Biochemist: A phenylalanine near the very start of the chain marks this site on our target, a universal stress protein from Actinomycetota.

The target reads: MFPTKILLATDGSEHARRAARAAVELAQKTGSELHVVHVGPAVTSIFAYTELDPARVEEEARKALDEEVRSIEESGGAVAEGHVLLGNPAESIVSLAEEMGAGLIVVGSRGLGGLRRALMGSVSESVVRHAHCPVLVVRGDAEDAEGEGDR

The starting minibinder, our initial baseline, reads: SEEEDDFKEYSDFTFELNSDGSVTFYESDRNPEVSEEDIELVRRIARILSSLGIEFYLFMRRR

A model of the two together, with the target as the first chain:
């Protein structure tokens, strides 16, 4: 009935932290497995002269994921698996969800800056358009509301 | 409004949890079938997240 696997997509932002709170609480209350994915930038050989080090890019993506997982675990959440991917964020998230059989994807809304399509960021919008399972977009973070939850 | 038009472009139906705890339902011009399973999923998510003050959209596709 309720999805057994929840996939949280995170980029480490404040919007992603609110989404993480939601995903953790859902997993705890339902007994679902919480999976976390971080997608780092794609690395190509064209940039070999630009001081991009593929190993460093992957290491930094892994470090970002590990920090988010640690934060979740320190708050009492449990993470069944963390995933590091490199490439197009939305495509990677959707593909992973299909491969693992996720029944719910959780993302932050981003892009609440007042433009007419400011409801969602481009990654979240693309995930919503292409995912084959329900997508939970956690909202409520506008730039003018940045002090809301911190006080 | 434009937000409602955009939602039709994304999914067959969408549920929104508002700050006052109410749930708003958006659907495309098609007459989608909303299953009891879909309703129960929304109900459980809303119950769990409303106690934390977390607002959301839940985008779903017709099965």
């Amino acid at each position: 009935m309720f999805p057994t696997k929840i996939l949280l997509a995170t980029d480490g932002s404040e919007h992603a932290r609110r989404a993480a709170r939601a995903a953790v609480e859902l997993a705890q209350k339902t007994g679902s497995e919480l999976h976390v994915v971080h997608v780092g930038p794609a690395v190509t050989s064209i940039f070999a002269y630009t001081e991009l080090d593929p190993a460093r890019v992957e290491e930094e993506a892994r470090k970002a994921l590990d920090e988010e997982v640690r934060s979740i675990e320190e708050s009492g959440g449990a993470v069944a698996e963390g995933h590091v991917l490199l490439g197009n964020p939305a495509e990677s998230i959707v593909s992973l969800a299909e491969e693992m059989g996720a029944g719910l994807i959780v993302v932050g809304s981003r892009g609440l800056g007042g433009l007419r399509r400011a409801l969602m960021g481009s990654v979240s919008e693309s995930v919503v358009r292409h995912a084959h399972c329900p997508v939970l977009v956690v909202r409520g973070d506008a730039e003018d509301a940045e002090g809301e939850g911190d006080r | 409004s434009e937000e409602e038009d955009d939602f039709k472009e994304y999914s067959d139906f969408t549920f929104e949890l508002n700050s006052d705890g109410s749930v708003t339902f958006y659907e495309s011009d098609r007459n989608p079938e909303v299953s009891e399973e879909d309703i129960e999923l929304v109900r459980r998510i809303a119950r769990i997240l409303s106690s934390l003050g977390i607002e959301f959209y839940l985008f779903m596709r017709r099965r």

Structural biologist: Every structure and binding outcome here is computed rather than measured. Each candidate mutates the binder, beginning from the baseline, the best design so far.

Biochemist: Tell me if aspartate 6 to tyrosine with isoleucine 45 to lysine compromises binding.

Structural biologist: Yes, predicted binding is severely compromised. Asp6 pairs with target Arg117, while Ile45, in the second helix, nestles against target Phe2, Leu26 and Leu136. The candidate cannot be placed reliably. Burying a charge may be responsible, but the mutations aren't separated.

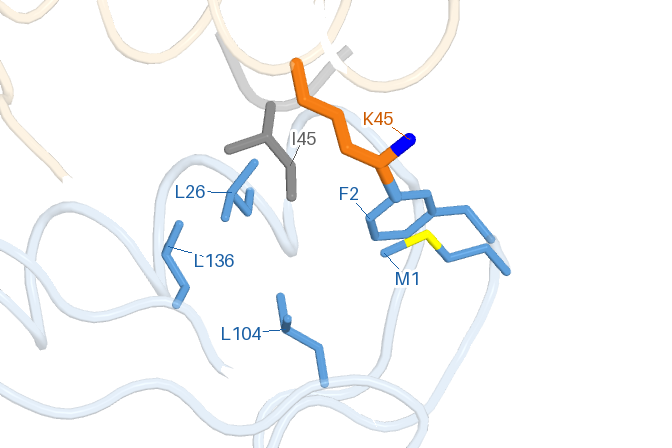
Isoleucine 45 to lysine, old side chain gray and new orange, with target residues including Phe2, Leu26 and Leu136 in blue. Dashes in these pictures mark polar contacts in a single prediction; the text goes by what most predictions agree on, which may be fewer bonds.

Biochemist: Would leucine 41 to tryptophan with tyrosine 57 to isoleucine loosen the binder's hold?

Structural biologist: Unlikely; the predicted hold stays about the same. Trp41 keeps target Phe2 and Pro134. Ile57 trades target Leu119 and Arg139 for Leu115, retaining its backbone hydrogen bond to target Val137. The baseline stands.

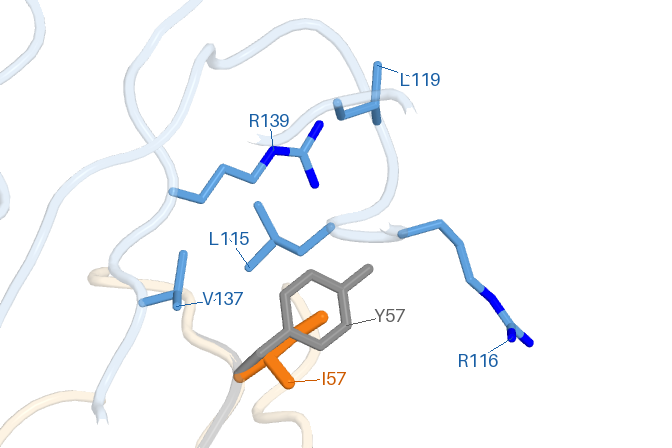
Tyrosine 57 to isoleucine, with target Leu115, Leu119, Val137 and Arg139.

Biochemist: After leucine 58 to proline and methionine 60 to arginine, does binding go down?

Structural biologist: Yes, predicted binding plummets, and no dependable complex emerges. These third-strand residues normally cover target Leu136 and Pro134. Proline may distort the strand pairing, and arginine probably suits that nonpolar surface poorly.

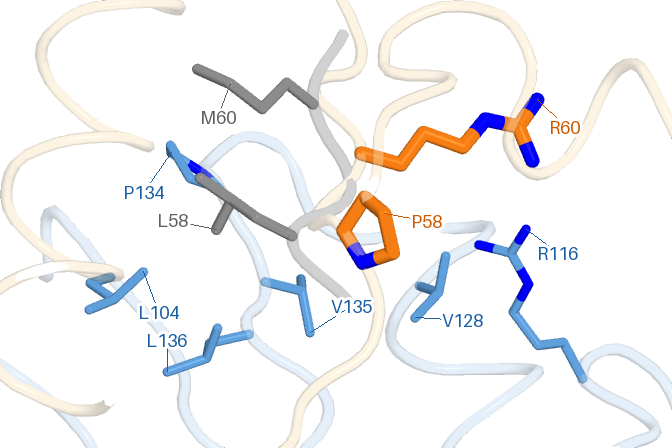
Leucine 58 to proline and methionine 60 to arginine, with target Pro134 and Leu136.

Biochemist: State how isoleucine 48 to asparagine, tyrosine 57 to aspartate, phenylalanine 59 to valine and arginine 61 to tyrosine alter the interaction.

Structural biologist: The modelled interaction is greatly diminished. On the target, Asn48 loses Glu25, Val59 loses its packing against Met120 and Val137, and Tyr61 forfeits hydrogen bonds to the Arg129 and Ala131 backbone. Asp57 gains a salt bridge to target Arg139, apparently insufficient compensation.

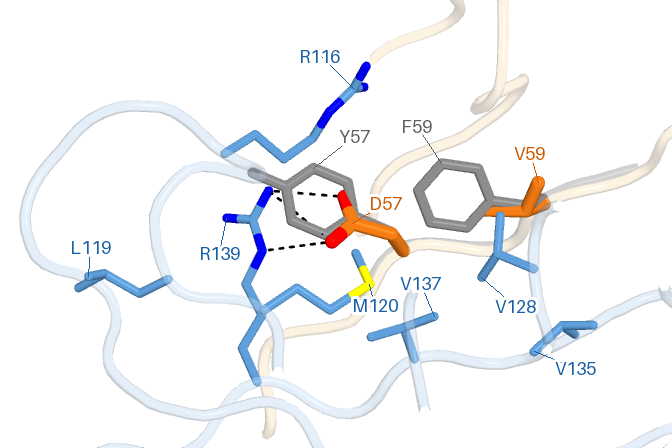
Tyrosine 57 to aspartate and phenylalanine 59 to valine, with target Met120, Val137 and Arg139.

Biochemist: How should leucine 41 to phenylalanine with phenylalanine 56 to glycine rank against the baseline?

Structural biologist: Above it in predicted binding, so both mutations enter the baseline. Phe41 lies against target Met1, Phe2 and Pro134, suitable neighbours for an aromatic ring. Gly56 gives up target Leu136, which binder Leu49 now reaches. Either the ring or the repacking could explain the gain.

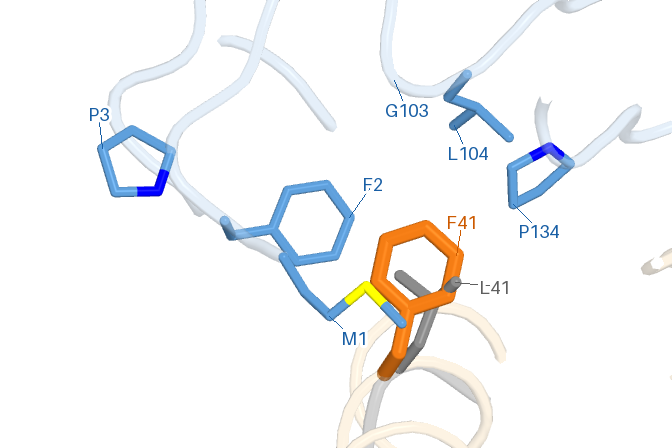
Leucine 41 to phenylalanine, with target Met1, Phe2 and Pro134.

Biochemist: Tell me if isoleucine 54 to leucine with glutamate 55 to aspartate compromises binding.

Structural biologist: No, predicted binding is intact, though the baseline stays. In this loop, Leu54 exchanges target Arg21 for Arg18. The shorter Asp55 loses the salt bridge to target Arg139 but keeps their backbone hydrogen bond, which may matter more.

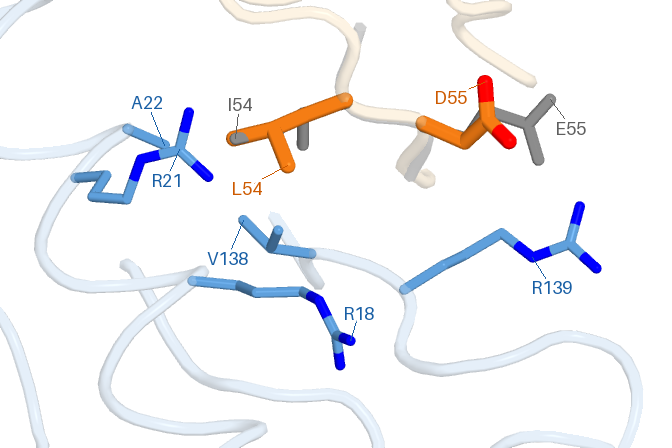
Isoleucine 54 to leucine and glutamate 55 to aspartate, with target Arg18, Arg21 and Arg139.

Biochemist: Would tyrosine 10 to valine, aspartate 38 to serine, isoleucine 54 to methionine and tyrosine 57 to glutamine weaken the hold?

Structural biologist: Unlikely; the computed hold is similar, and none is kept. Val10 lets go of the target, Ser38 remains peripheral, Met54 meets target Arg18 and Ala22, and Gln57 retains only its backbone bond. The contacts don't explain why shedding that packing costs so little.

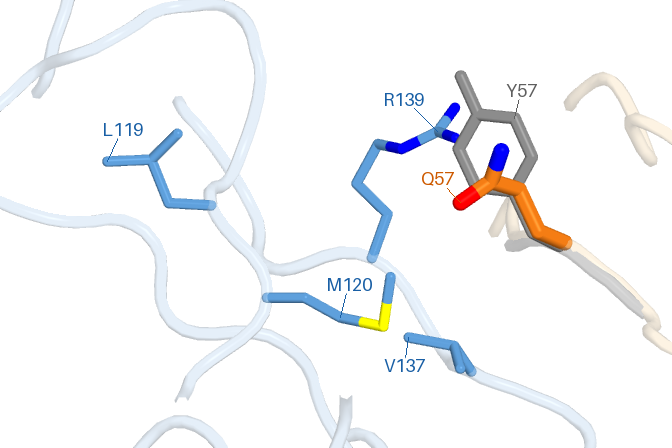
Tyrosine 57 to glutamine, with target Leu119, Val137 and Arg139.

Biochemist: After tyrosine 10 to leucine and isoleucine 54 to leucine, does binding drop?

Structural biologist: No, it is predicted to stay level, leaving the baseline unchanged. Leu10, in the first helix, keeps target Glu125 and Val128 while losing Met120 and Arg129, so the ring seems dispensable. Leu54 again meets target Arg18 and Ala22.

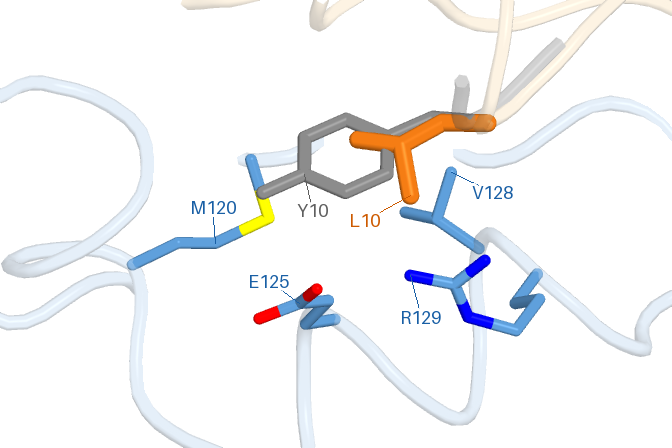
Tyrosine 10 to leucine, with target Met120, Glu125, Val128 and Arg129.

Biochemist: State how phenylalanine 7 to histidine with phenylalanine 59 to tyrosine alters the interaction.

Structural biologist: The modelled interaction is essentially unaltered, and neither carries forward. His7 loses target Leu119. Tyr59 still sits against target Met120, Val128 and Val137, suggesting room for the added hydroxyl.

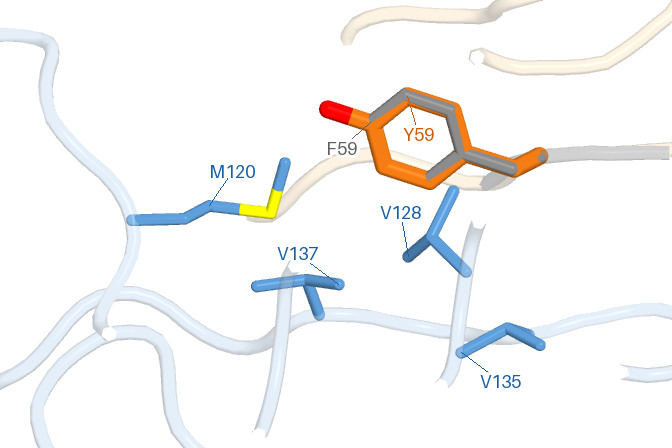
Phenylalanine 59 to tyrosine, with target Met120, Val128 and Val137.

Biochemist: Where does a candidate with glutamate 9 to proline, phenylalanine 41 to tyrosine, arginine 44 to alanine and glutamate 55 to leucine rank?

Structural biologist: Far below the baseline in predicted binding. The binder shifts, and although Tyr41 hydrogen-bonds to the backbone of target Gly103, Ala44 loses target Thr30. Leu55 loses both the backbone bond and the salt bridge to target Arg139. Pro9 drops the salt bridge to target Arg129 and may bend the first helix.

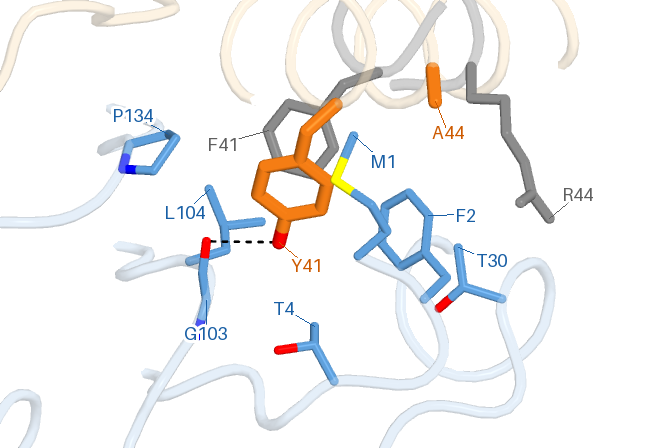
Phenylalanine 41 to tyrosine and arginine 44 to alanine, with target Phe2, Thr30 and Gly103.

Biochemist: Tell me if glutamate 2 to proline, aspartate 6 to arginine, phenylalanine 7 to leucine and tyrosine 10 to leucine compromise binding.

Structural biologist: They don't; they strengthen predicted binding, and all join the baseline. Position 6 switches its salt bridge from target Arg116 to Glu125, while Leu10 rests against target Glu125, Val128 and Arg129. Pro2 has no lasting contact, and Leu7 grazes target Met120. The new charge pairing plausibly helps, but it isn't isolated.

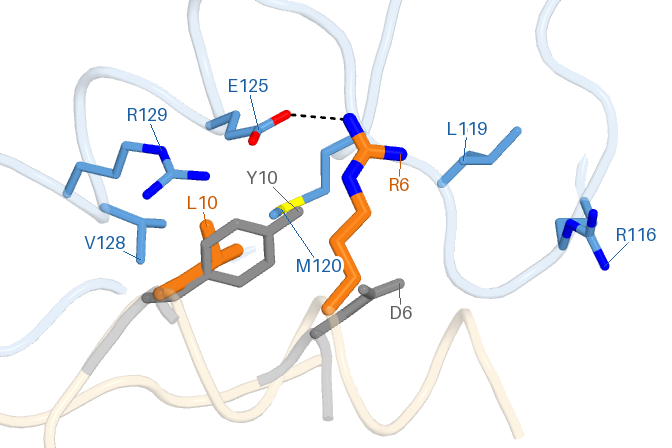
Tyrosine 10 to leucine and aspartate 6 to arginine, with target Arg116, Glu125 and Val128.

Biochemist: Would arginine 6 to proline, leucine 10 to alanine, arginine 44 to glycine and tyrosine 57 to arginine compromise the hold?

Structural biologist: Yes, the predicted hold weakens. On the target, Pro6 loses the Glu125 salt bridge, Ala10 reaches only Arg129, Gly44 releases Lys29 and Thr30, and Arg57 stops leaning on Arg139. Proline and glycine may also destabilize their helices.

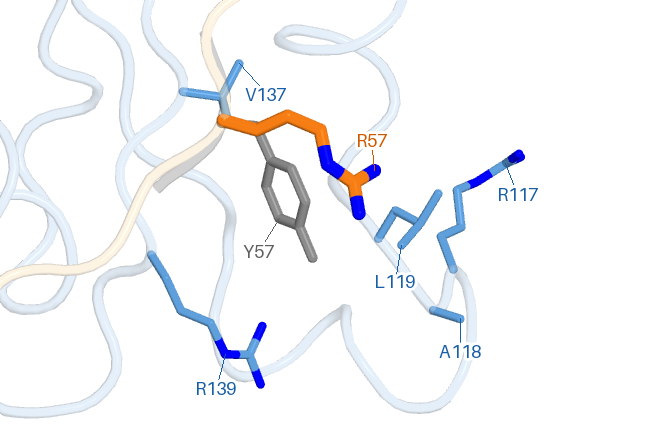
Tyrosine 57 to arginine, with target Val137 and Arg139.

Biochemist: After serine 51 to glutamate and isoleucine 54 to leucine, does binding fall?

Structural biologist: No, computed binding stays level, so the baseline remains. Glu51 pairs with target Lys29 but approaches target Glu25, so attraction and repulsion may cancel. Leu54 swaps target Arg21 for Val138.

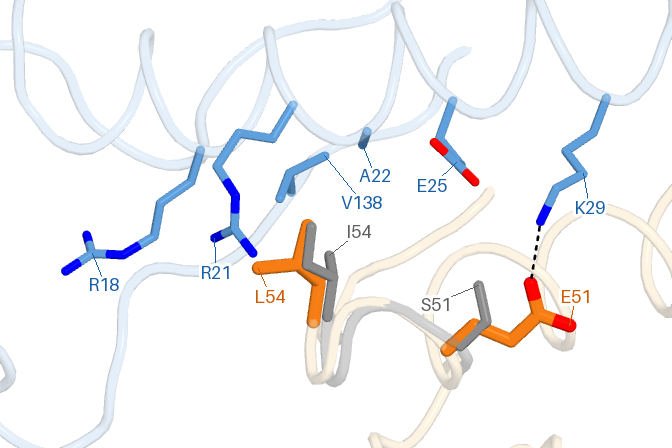
Isoleucine 54 to leucine and serine 51 to glutamate, with target Glu25, Lys29 and Val138.

Biochemist: State what glutamate 27 to alanine with glutamate 55 to aspartate does to the interaction.

Structural biologist: The predicted interaction hardly changes, and neither is adopted. Loop position 27 has no stable target contact either way. Asp55 again keeps the backbone bond to target Arg139 without the salt bridge.

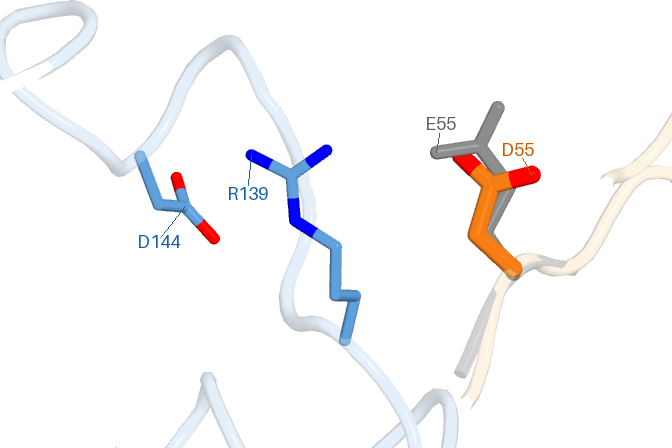
Glutamate 55 to aspartate, with target Arg139 and Asp144.

Biochemist: How do leucine 49 to tyrosine, leucine 52 to tyrosine, glycine 53 to tryptophan and glycine 56 to aspartate rank together?

Structural biologist: Far below the baseline in predicted binding, with no trustworthy arrangement of the two chains. Leu49 normally fits against target Ala22, Leu26 and Leu136, and Leu52 against target Glu25. Bulky rings may overcrowd this region, and Asp56 may bring charge beside nonpolar residues.

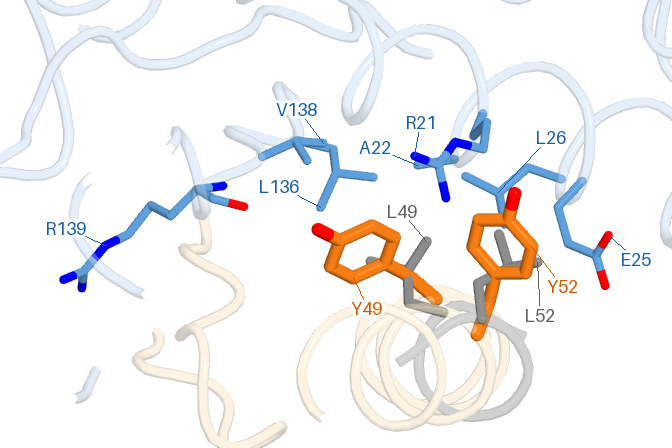
Leucine 49 to tyrosine and leucine 52 to tyrosine, with target Ala22, Glu25, Leu26 and Leu136.

Biochemist: Tell me if arginine 6 to histidine with phenylalanine 41 to lysine compromises binding.

Structural biologist: No, expected binding is about the same, and the baseline stands. His6 hydrogen-bonds to target Glu125, perhaps substituting for the salt bridge. Lys41 leaves target Phe2, Pro3 and Pro134 for Met1; the contacts don't show why that is tolerated.

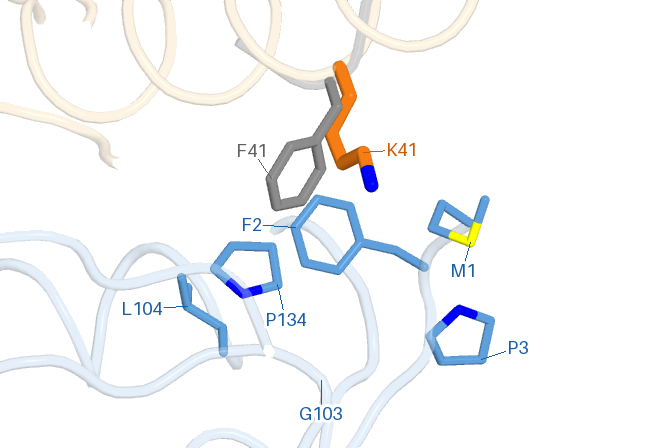
Phenylalanine 41 to lysine, with target Met1, Phe2, Pro3 and Pro134.

Biochemist: Which design is best overall?

Structural biologist: The baseline carrying Pro2, Arg6, Leu7, Leu10, Phe41 and Gly56, predicted to bind far better than the start: SPEEDRLKELSDFTFELNSDGSVTFYESDRNPEVSEEDIEFVRRIARILSSLGIEGYLFMRRR

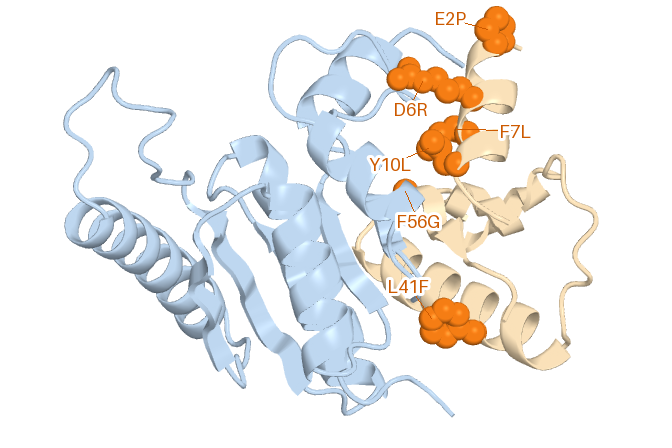
The final complex, target pale blue and binder pale orange, with side chains that differ from the start as orange spheres.

Biochemist: What does this target want from a binder?

Structural biologist: The predictions favor backbone pairing from binder positions 55, 57 and 59 to target Arg139, Val137 and Val135, with an aromatic residue at 59 and nonpolar ones at 58 and 60. They also favor aliphatic side chains at binder 45, 48 and 49 around target Leu26, and a partner for target Glu125 at binder 6. Phenylalanine at binder 41 with glycine at 56 is favored as a pair, though 41, like 10, 54 and 57, accepts several side chains.

Because the mutations come in groups, the warnings are inferences: avoid charge or extra bulk in the central nonpolar patch, proline in the pairing strand or mid-helix, and losing the backbone bond to target Arg139.